Engineer: What is chemically awkward about this site? The target is a death-on-curing family toxin from a Corynebacterium type II toxin-antitoxin system, and the sequence may be only one domain of it.

Analyst: The surface mixes characters. Leucine, valine and tyrosine side chains offer nonpolar area, but aspartates and glutamates sit among them. A binder has to cover the greasy parts without leaving the acids poorly matched. The structures here are modelled, and each effect is read from a structure prediction model's interface score, not from a measurement. Whether any of these designs really binds is unknown.

Engineer: These are the two chains, beginning with the toxin.

Target: MTVRLTVDHLILINNDLEDCRHQVTGRGDLEGALESVFATFGGQDLYPSLIAKAAALLEKIALIHGFFDGNKRTSWYAFVTFLDLNGINLCEESTGYQDDLVVNLVEKKISRDDVERWVEDNLVEPRKK

Starting binder: SDEERELTKRIKVMLARLFYIDAPEEVKEDVKELIEMAENFKDEEDYEKLEKALEKLKEKYPDLDDENFRIIVRTFQSFLEYFQ

The predicted pose of the binder on its target:
Amino acid sequence: MTVRLTVDHLILINNDLEDCRHQVTGRGDLEGALESVFATFGGQDLYPSLIAKAAALLEKIALIHGFFDGNKRTSWYAFVTFLDLNGINLCEESTGYQDDLVVNLVEKKISRDDVERWVEDNLVEPRKK
Amino acid sequence: SDEERELTKRIKVMLARLFYIDAPEEVKEDVKELIEMAENFKDEEDYEKLEKALEKLKEKYPDLDDENFRIIVRTFQSFLEYFQ
């Protein structure tokens, strides 16, 4: 079964960040964002793979602005943690905060599909293209 | 619940591992030991061992000015607070 993160887990992540005011400003929004990653339409997952769900998680938490500070960093570490908890292992060198990738996603310069490809390219054992 | 505690443990350990990657080389062996203690964390004896190891880590590097090291220390402090 897929391991899911809760709002309390996001708060744990946010509370450890440096140079960050650790304050939840939209708990309901965070809860809704987390639930939407597992949404279905017509009995089918909106995000059909773990990697697609992770990319959705990254985008939704970064954009929903449910924390006073550190929304992008929180979304990144949640994303990497979600992948790891579900058996998808990134190369260690790639797990550090990817500021440009998250900023470009938030600014719509890249899509969730681009994030999914990034994950596939950065697995410990990269998938065939 | 026991499941929630285990998941929280895994999350905190993962955070420590993420910040360990870019930590100064001089602290990595010591930090790795704390990560392993947290991975195997079960009971009050483990709490006391980890607490003492964290104090020793802080005493060994009292003036180290590095963001990743500070985050790692905070992660273990919050780990101990959660499982207190």
């Amino acid at each position: 079964m897929t391991v899911r993160l809760t709002v309390d887990h996001l708060i744990l992540i946010n509370n450890d960040l440096e140079d960050c005011r650790h304050q939840v400003t939209g708990r309901g929004d965070l809860e809704g964002a987390l639930e939407s990653v597992f949404a279905t339409f017509g009995g089918q997952d909106l995000y059909p793979s773990l990697i697609a769900k992770a990319a959705a998680l990254l985008e939704k938490i970064a954009l929903i602005h449910g924390f006073f500070d550190g929304n992008k960093r929180t979304s990144w570490y949640a994303f990497v943690t979600f992948l790891d908890l579900n058996g998808i292992n990134l190369c260690e060198e790639s797990t550090g905060y990817q500021d440009d990738l998250v900023v470009n996603l938030v600014e719509k310069k890249i899509s969730r599909d681009d994030v999914e490809r990034w994950v596939e390219d950065n697995l410990v054992e990269p998938r065939k293209k | 619940s026991d499941e929630e505690r285990e998941l929280t443990k895994r999350i905190k350990v993962m955070l420590a591992r993420l910040f360990y990657i870019d930590a100064p080389e001089e602290v990595k062996e010591d930090v790795k030991e704390l990560i392993e203690m947290a991975e195997n964390f079960k009971d009050e004896e483990d709490y006391e061992k980890l607490e003492k190891a964290l104090e020793k880590l802080k005493e060994k590097y009292p003036d180290l000015d590095d963001e990743n090291f500070r985050i790692i220390v905070r992660t273990f402090q919050s780990f101990l607070e959660y499982f207190q």

Engineer: Binder helices 1 and 4 face the toxin. On helix 4, what does Thr75 to Val do?

Analyst: It is favored by the calculation and becomes the running best. Thr75 hydrogen-bonds to target Asp16, whereas Val75 packs against that residue instead. Binder Glu67 also ends up near target Glu18, a like-charge pairing. Perhaps nonpolar contact is worth more here than the threonine's hydrogen bond.

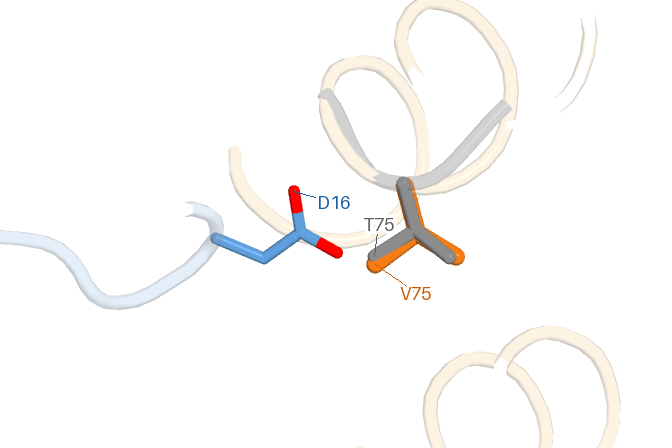
Close-up of Thr75 to Val beside target Asp16, with the old side chain gray, the new one orange and the target blue. These views use one predicted model apiece and draw its polar contacts as dashes; some don't hold up in repeat predictions, and the text doesn't count them.

Engineer: At the far end of helix 1, consider Ile21 to Phe.

Analyst: This substitution is strongly disfavored by the calculation, so the Val75 design stays the running best. Ile21 packs on target Glu92, but with Phe21 the model no longer places the binder with confidence. There are no reliable new contacts to read, so the cause stays open; the added bulk may not fit in this setting.

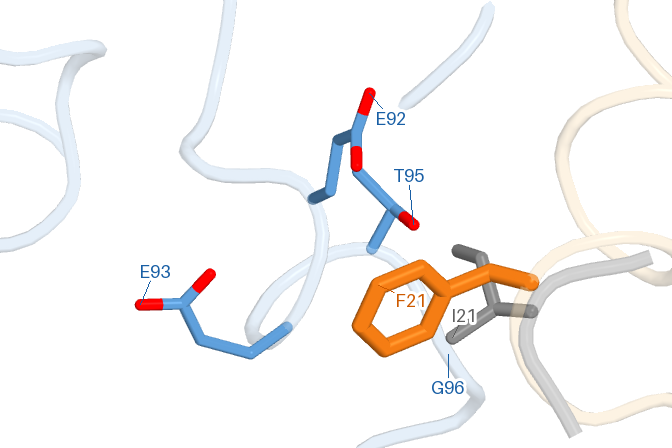
Close-up of Ile21 to Phe, with target Glu92, Glu93, Thr95 and Gly96 drawn.

Engineer: And a candidate with two substitutions on helix 1, Met14 to Ile together with Ile21 to Phe?

Analyst: The pair outperforms the running best in silico and replaces it. Met14 packs on target Thr81 and Asp84; Ile14 keeps both and adds Leu85. Phe21 now rests on Glu92 and Glu93. Since Phe21 alone does badly, Ile14 seems to make it workable, perhaps through a better fit between the side chains. Met14 to Ile is not tried alone, so its separate effect is unknown.

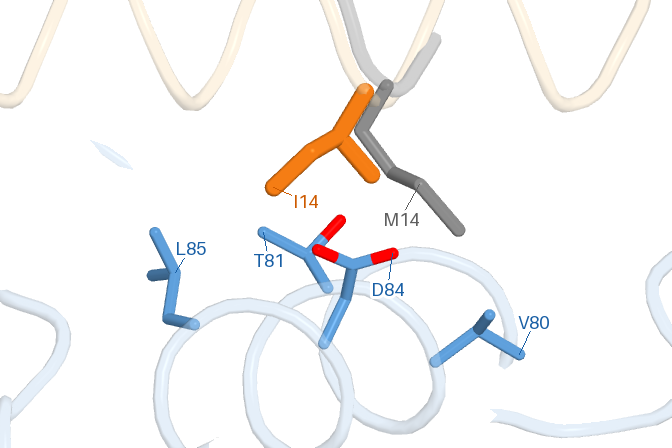
Close-up of Met14 to Ile, with target Val80, Thr81, Asp84 and Leu85 drawn.

Engineer: Leu18 is also on helix 1. What about Leu18 to Asn?

Analyst: It is predicted to be harmless, with no real gain, and is not carried forward. Leu18 packs on target Tyr77, Val80 and Thr95. Asn18 gives up Val80, while neighboring Leu15 picks up Asp16 and Tyr77. Those new contacts may make up for the smaller nonpolar surface.

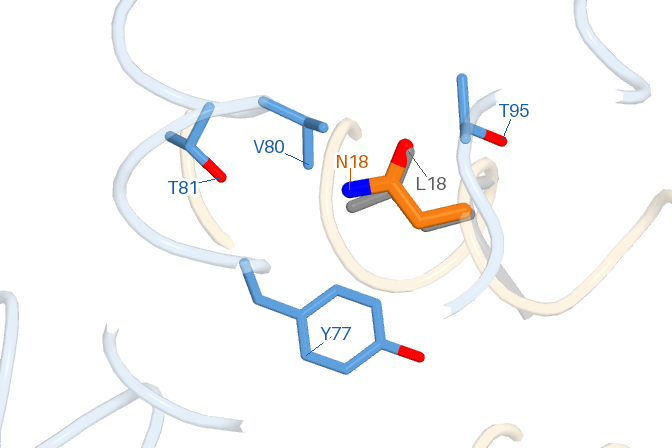
Close-up of Leu18 to Asn, with target Tyr77, Val80, Thr81 and Thr95 drawn.

Engineer: Back on helix 4, Arg74 to Leu?

Analyst: It ranks worse, and Arg74 stays. The arginine side chain hydrogen-bonds to the backbone of target Asp16 and packs on the same residue; Leu74 hardly reaches it. Leucine has neither the charge nor the hydrogen-bonding ability to replace what is lost beside an acid.

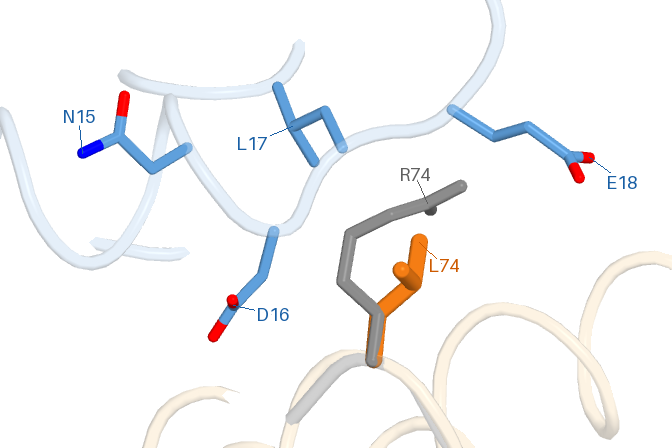
Close-up of Arg74 to Leu, with target Asn15, Asp16, Leu17 and Glu18 drawn.

Engineer: Arg10 to Lys, on helix 1, keeps the positive charge. How does it fare?

Analyst: Predicted binding is weaker, so the running best is unchanged. In that design Arg10 packs on target Leu85 and hydrogen-bonds to its backbone. Lys10 has little contact with Leu85. Charge alone appears not to be enough; the arginine's larger, flatter end group may matter.

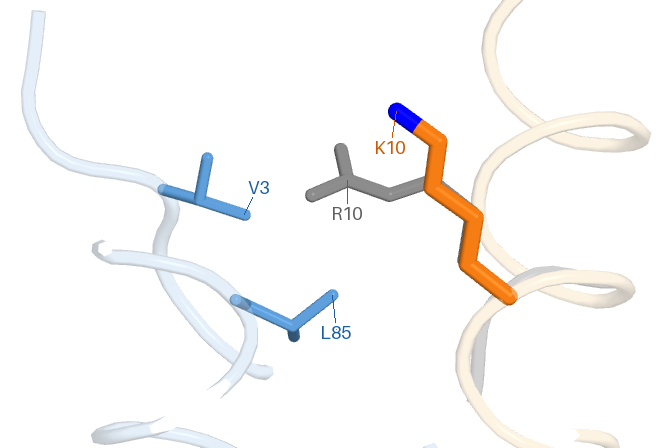
Close-up of Arg10 to Lys, with target Val3 and Leu85 drawn.

Engineer: Position 75 now holds valine. What about Val75 to Ile?

Analyst: Predicted binding is stronger, and Ile75 joins the running best. Both side chains pack on target Asp16, so the list of contacts does not separate them. Isoleucine's extra carbon may simply cover a little more surface.

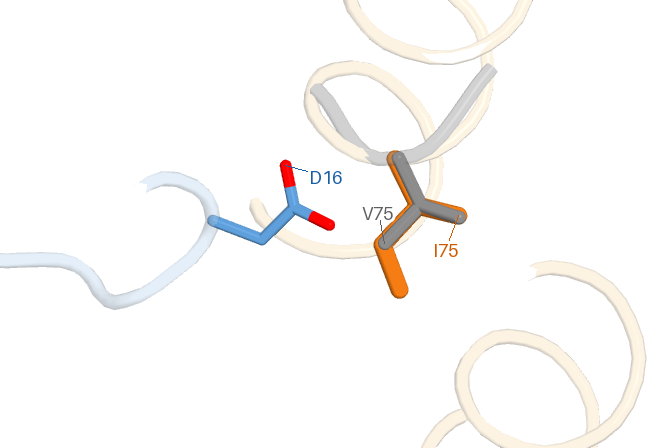
Close-up of Val75 to Ile, with target Asp16 drawn.

Engineer: With two glutamates nearby, what happens with Phe21 to Lys?

Analyst: It is predicted to be very harmful, and Phe21 remains. Phe21 packs on target Glu92 and Glu93. Lys21 touches Glu92 and Thr95, and binder Lys12 gains contact with target Leu12. Opposite charge would suggest an attraction, so the contacts do not account for so large a drop. The loss of a broad nonpolar ring is one possible factor.

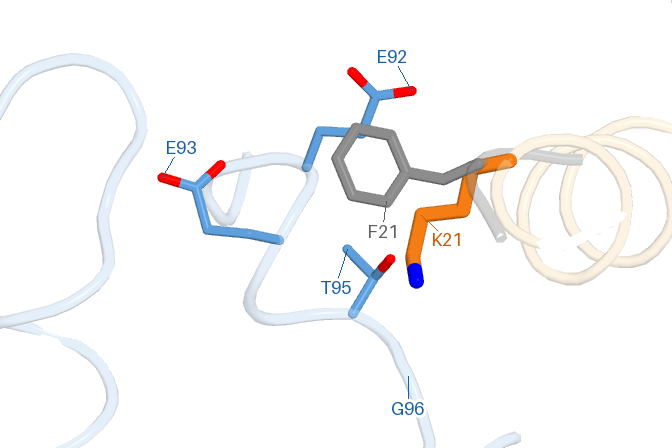
Close-up of Phe21 to Lys, with target Glu92, Glu93, Thr95 and Gly96 drawn.

Engineer: Glu29 to Pro is on helix 2. Proline often disturbs helices, so does it matter?

Analyst: Hardly at all: the candidate ranks level with the running best, which is kept. Neither Glu29 nor Pro29 has a steady contact with the target, which fits the flat result. That says little about whether the binder would fold as well.

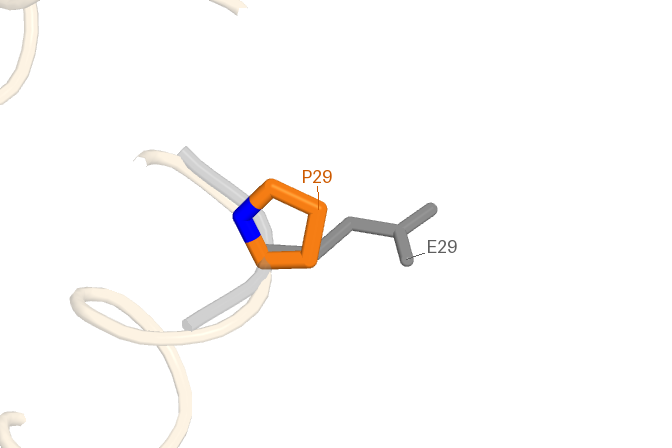
Close-up of Glu29 to Pro, with no target residue near enough to be drawn.

Engineer: In the loop before helix 4, Leu64 to Val?

Analyst: The calculation neither favors nor disfavors it, and Leu64 stays. Neither side chain makes a steady contact with the toxin, and the change is a small one between two nonpolar residues.

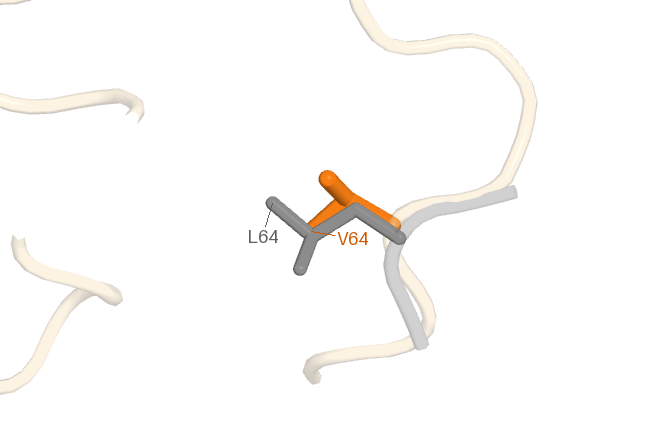
Close-up of Leu64 to Val, with no target residue near enough to be drawn.

Engineer: Next on helix 1 is Ile11 to Ser.

Analyst: The candidate ranks far worse and is dropped. Ile11 packs on target His9, Thr81 and Leu85. With Ser11 the model gives no trustworthy placement, so its contacts can't be compared. A small polar side chain probably cannot fill the space that isoleucine covers.

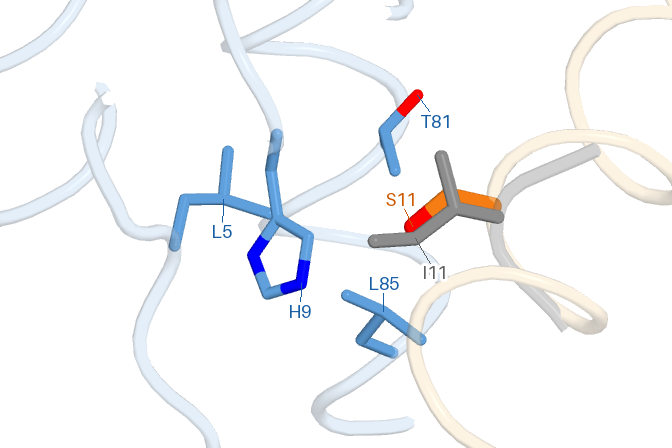
Close-up of Ile11 to Ser, the variant laid onto the earlier design's pose, with target Leu5, His9, Thr81 and Leu85 drawn.

Engineer: Lys12 to Tyr, one position along?

Analyst: It performs on a par with the running best in silico and is not adopted. Lys12 forms a salt bridge with target Asp16; Tyr12 packs on target Leu12 instead. A nonpolar contact seems to stand in for the lost charge pairing.

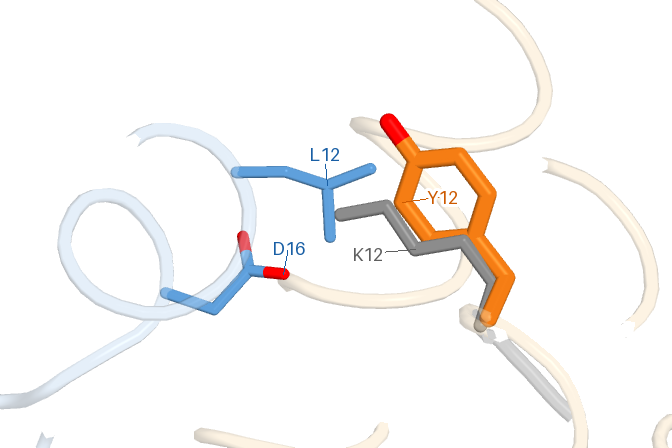
Close-up of Lys12 to Tyr, with target Leu12 and Asp16 drawn.

Engineer: Glu67, on helix 4, sits near target Glu18. What does Glu67 to Tyr bring?

Analyst: No clear change in predicted binding, so Glu67 stays. Tyr67 removes the like-charge pairing, packs on Glu18 and hydrogen-bonds to target Arg73. Meanwhile binder Arg74 gains a salt bridge with Glu18 but loses its hydrogen bond to the backbone of Asp16. That loss may offset the gains.

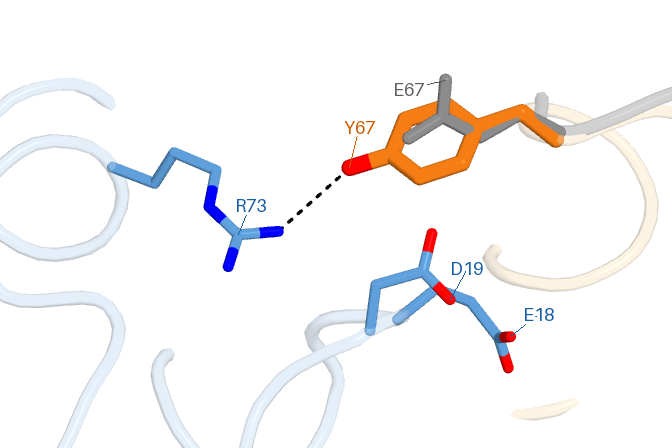
Close-up of Glu67 to Tyr, with target Glu18, Asp19 and Arg73 drawn.

Engineer: And Glu67 to Leu, with no polar group at all?

Analyst: This one is predicted to be harmless too, and again the running best stands. Leu67 packs on target Glu18, and binder Arg74 makes the same exchange, a salt bridge to Glu18 for the hydrogen bond at Asp16. Relief from the repulsion may again be balanced by that shift.

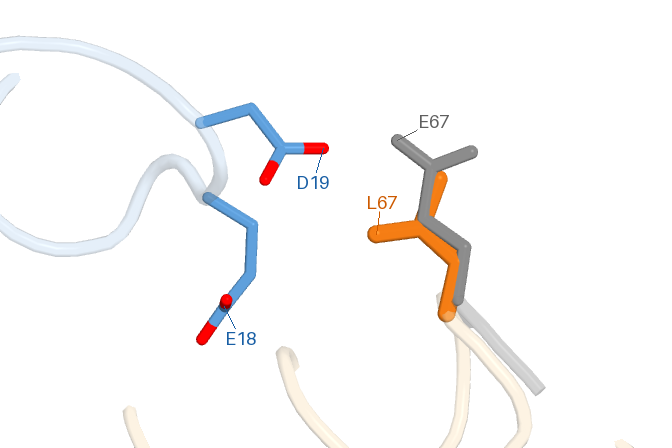
Close-up of Glu67 to Leu, with target Glu18 and Asp19 drawn.

Engineer: Ile14 to Leu keeps the same atoms in a different arrangement. Does the model care?

Analyst: Very much: predicted binding is far weaker, and Ile14 is retained. Leu14 still packs on target Asp84 and Leu85 but loses Thr81. Binder Arg10 and Arg74 also lose their hydrogen bonds to the backbones of Leu85 and Asp16, while Lys12 gains contact with target Leu12. With size and polarity matched, side-chain shape is the likely difference.

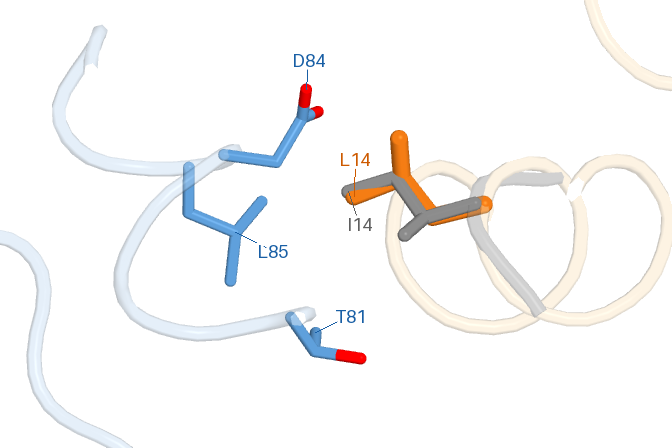
Close-up of Ile14 to Leu, with target Thr81, Asp84 and Leu85 drawn.

Engineer: At position 11 again, Ile11 to Ala, which is small but nonpolar?

Analyst: It underperforms by a wide margin in silico and goes no further. Ala11 has only marginal contact with His9, Thr81 and Leu85, the target residues that Ile11 covers. Leu15 gains target Tyr77, apparently too little to compensate. Both small replacements fail here, so size seems to matter as well as polarity.

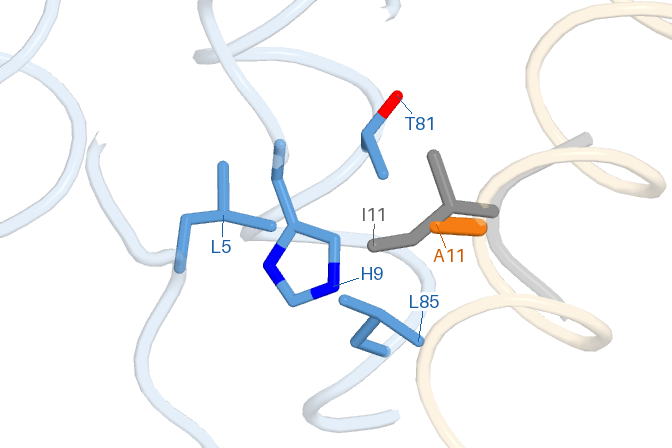
Close-up of Ile11 to Ala, with target Leu5, His9, Thr81 and Leu85 drawn.

Engineer: Phe21 to Tyr keeps the ring and adds a hydroxyl. What is the prediction?

Analyst: The two rank about equally, and Phe21 is kept. Tyr21 packs on the same target residues, Glu92 and Glu93, and binder Lys12 gains contact with target Leu12. The shared aromatic ring probably explains the similarity.

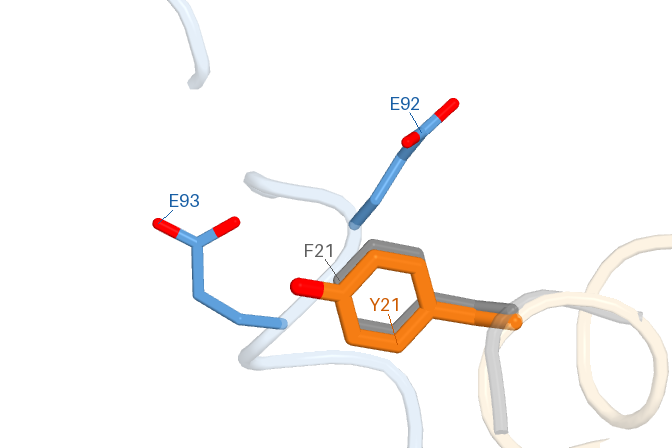
Close-up of Phe21 to Tyr, with target Glu92 and Glu93 drawn.

Engineer: Now a double substitution, Arg10 to Asp with Arg74 to Leu?

Analyst: The pair is heavily disfavored by the calculation, and both arginines stay. Asp10 has little contact with target Leu85, and Leu74 little with target Asp16, so both backbone hydrogen bonds go. Arg74 to Leu is already harmful alone in an earlier background, but Arg10 to Asp is not isolated, so the damage can't be divided between them.

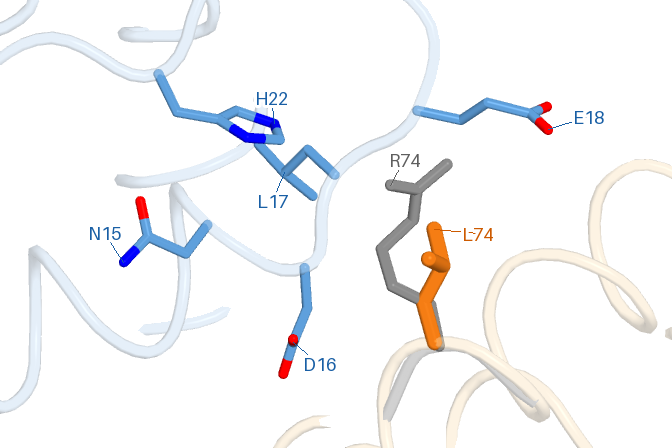
Close-up of Arg74 to Leu from the double substitution, with target Asn15, Asp16, Leu17, Glu18 and His22 drawn.

Engineer: And Arg10 to Tyr?

Analyst: It is predicted to be severely harmful, and Arg10 remains. Tyr10 barely meets target Leu85 and lacks the arginine's backbone hydrogen bond, although Lys12 gains target Leu12. An aromatic ring evidently does not replace arginine here in the model.

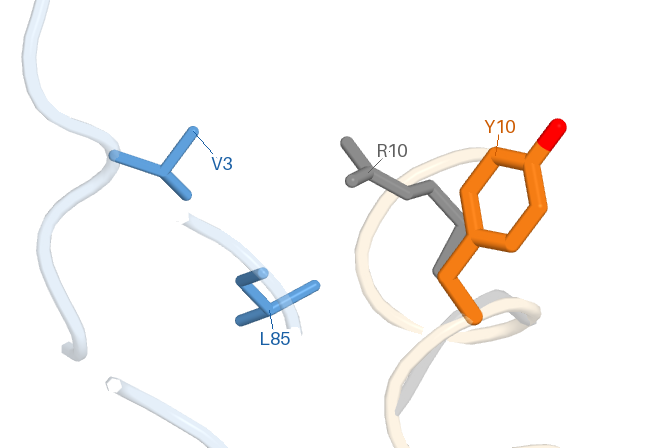
Close-up of Arg10 to Tyr, with target Val3 and Leu85 drawn.

Engineer: Which design comes out on top?

Analyst: The one carrying Ile14, Phe21 and Ile75. It ranks far better than the starting design, and its interface is modelled with confidence.

Final binder: SDEERELTKRIKVILARLFYFDAPEEVKEDVKELIEMAENFKDEEDYEKLEKALEKLKEKYPDLDDENFRIIVRIFQSFLEYFQ

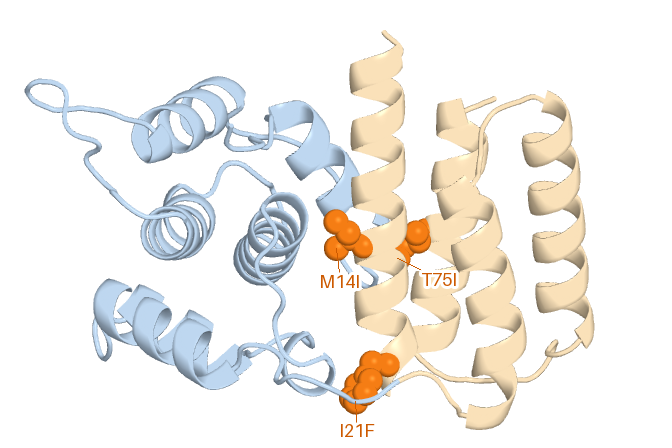
The whole final complex, with the target pale blue, the binder pale orange and the side chains that differ from the start as orange spheres.

Engineer: So what does this target want from a binder?

Analyst: The predictions favor a nonpolar ridge on helix 1, flanked by well-placed arginines. Position 11 needs a bulky nonpolar side chain against target His9, Thr81 and Leu85; serine and alanine are both poor there. Position 14 favors isoleucine over leucine, at least alongside Phe21. Position 21 accepts phenylalanine or tyrosine over Glu92 and Glu93 once Ile14 is present, while lysine is best avoided. The benefit of Ile14 and Phe21 belongs to the pair.

Arginine is the best choice tried at position 10, where it reaches Leu85, and at position 74, where it holds Asp16. On helix 4, position 75 favors a branched nonpolar side chain against Asp16, with isoleucine ahead of valine and valine ahead of threonine. Nearby, Arg70 forms a salt bridge with target Glu18 and Ser78 hydrogen-bonds to Asp16, but neither is varied, so their importance is untested.

Positions 12, 18 and 67 tolerate the changes tried, as do 29 and 64, away from the interface. The broader lesson is that an acidic neighbor doesn't automatically call for a positive charge: the model prefers a ring at 21 and a nonpolar side chain at 75, yet arginine at 74.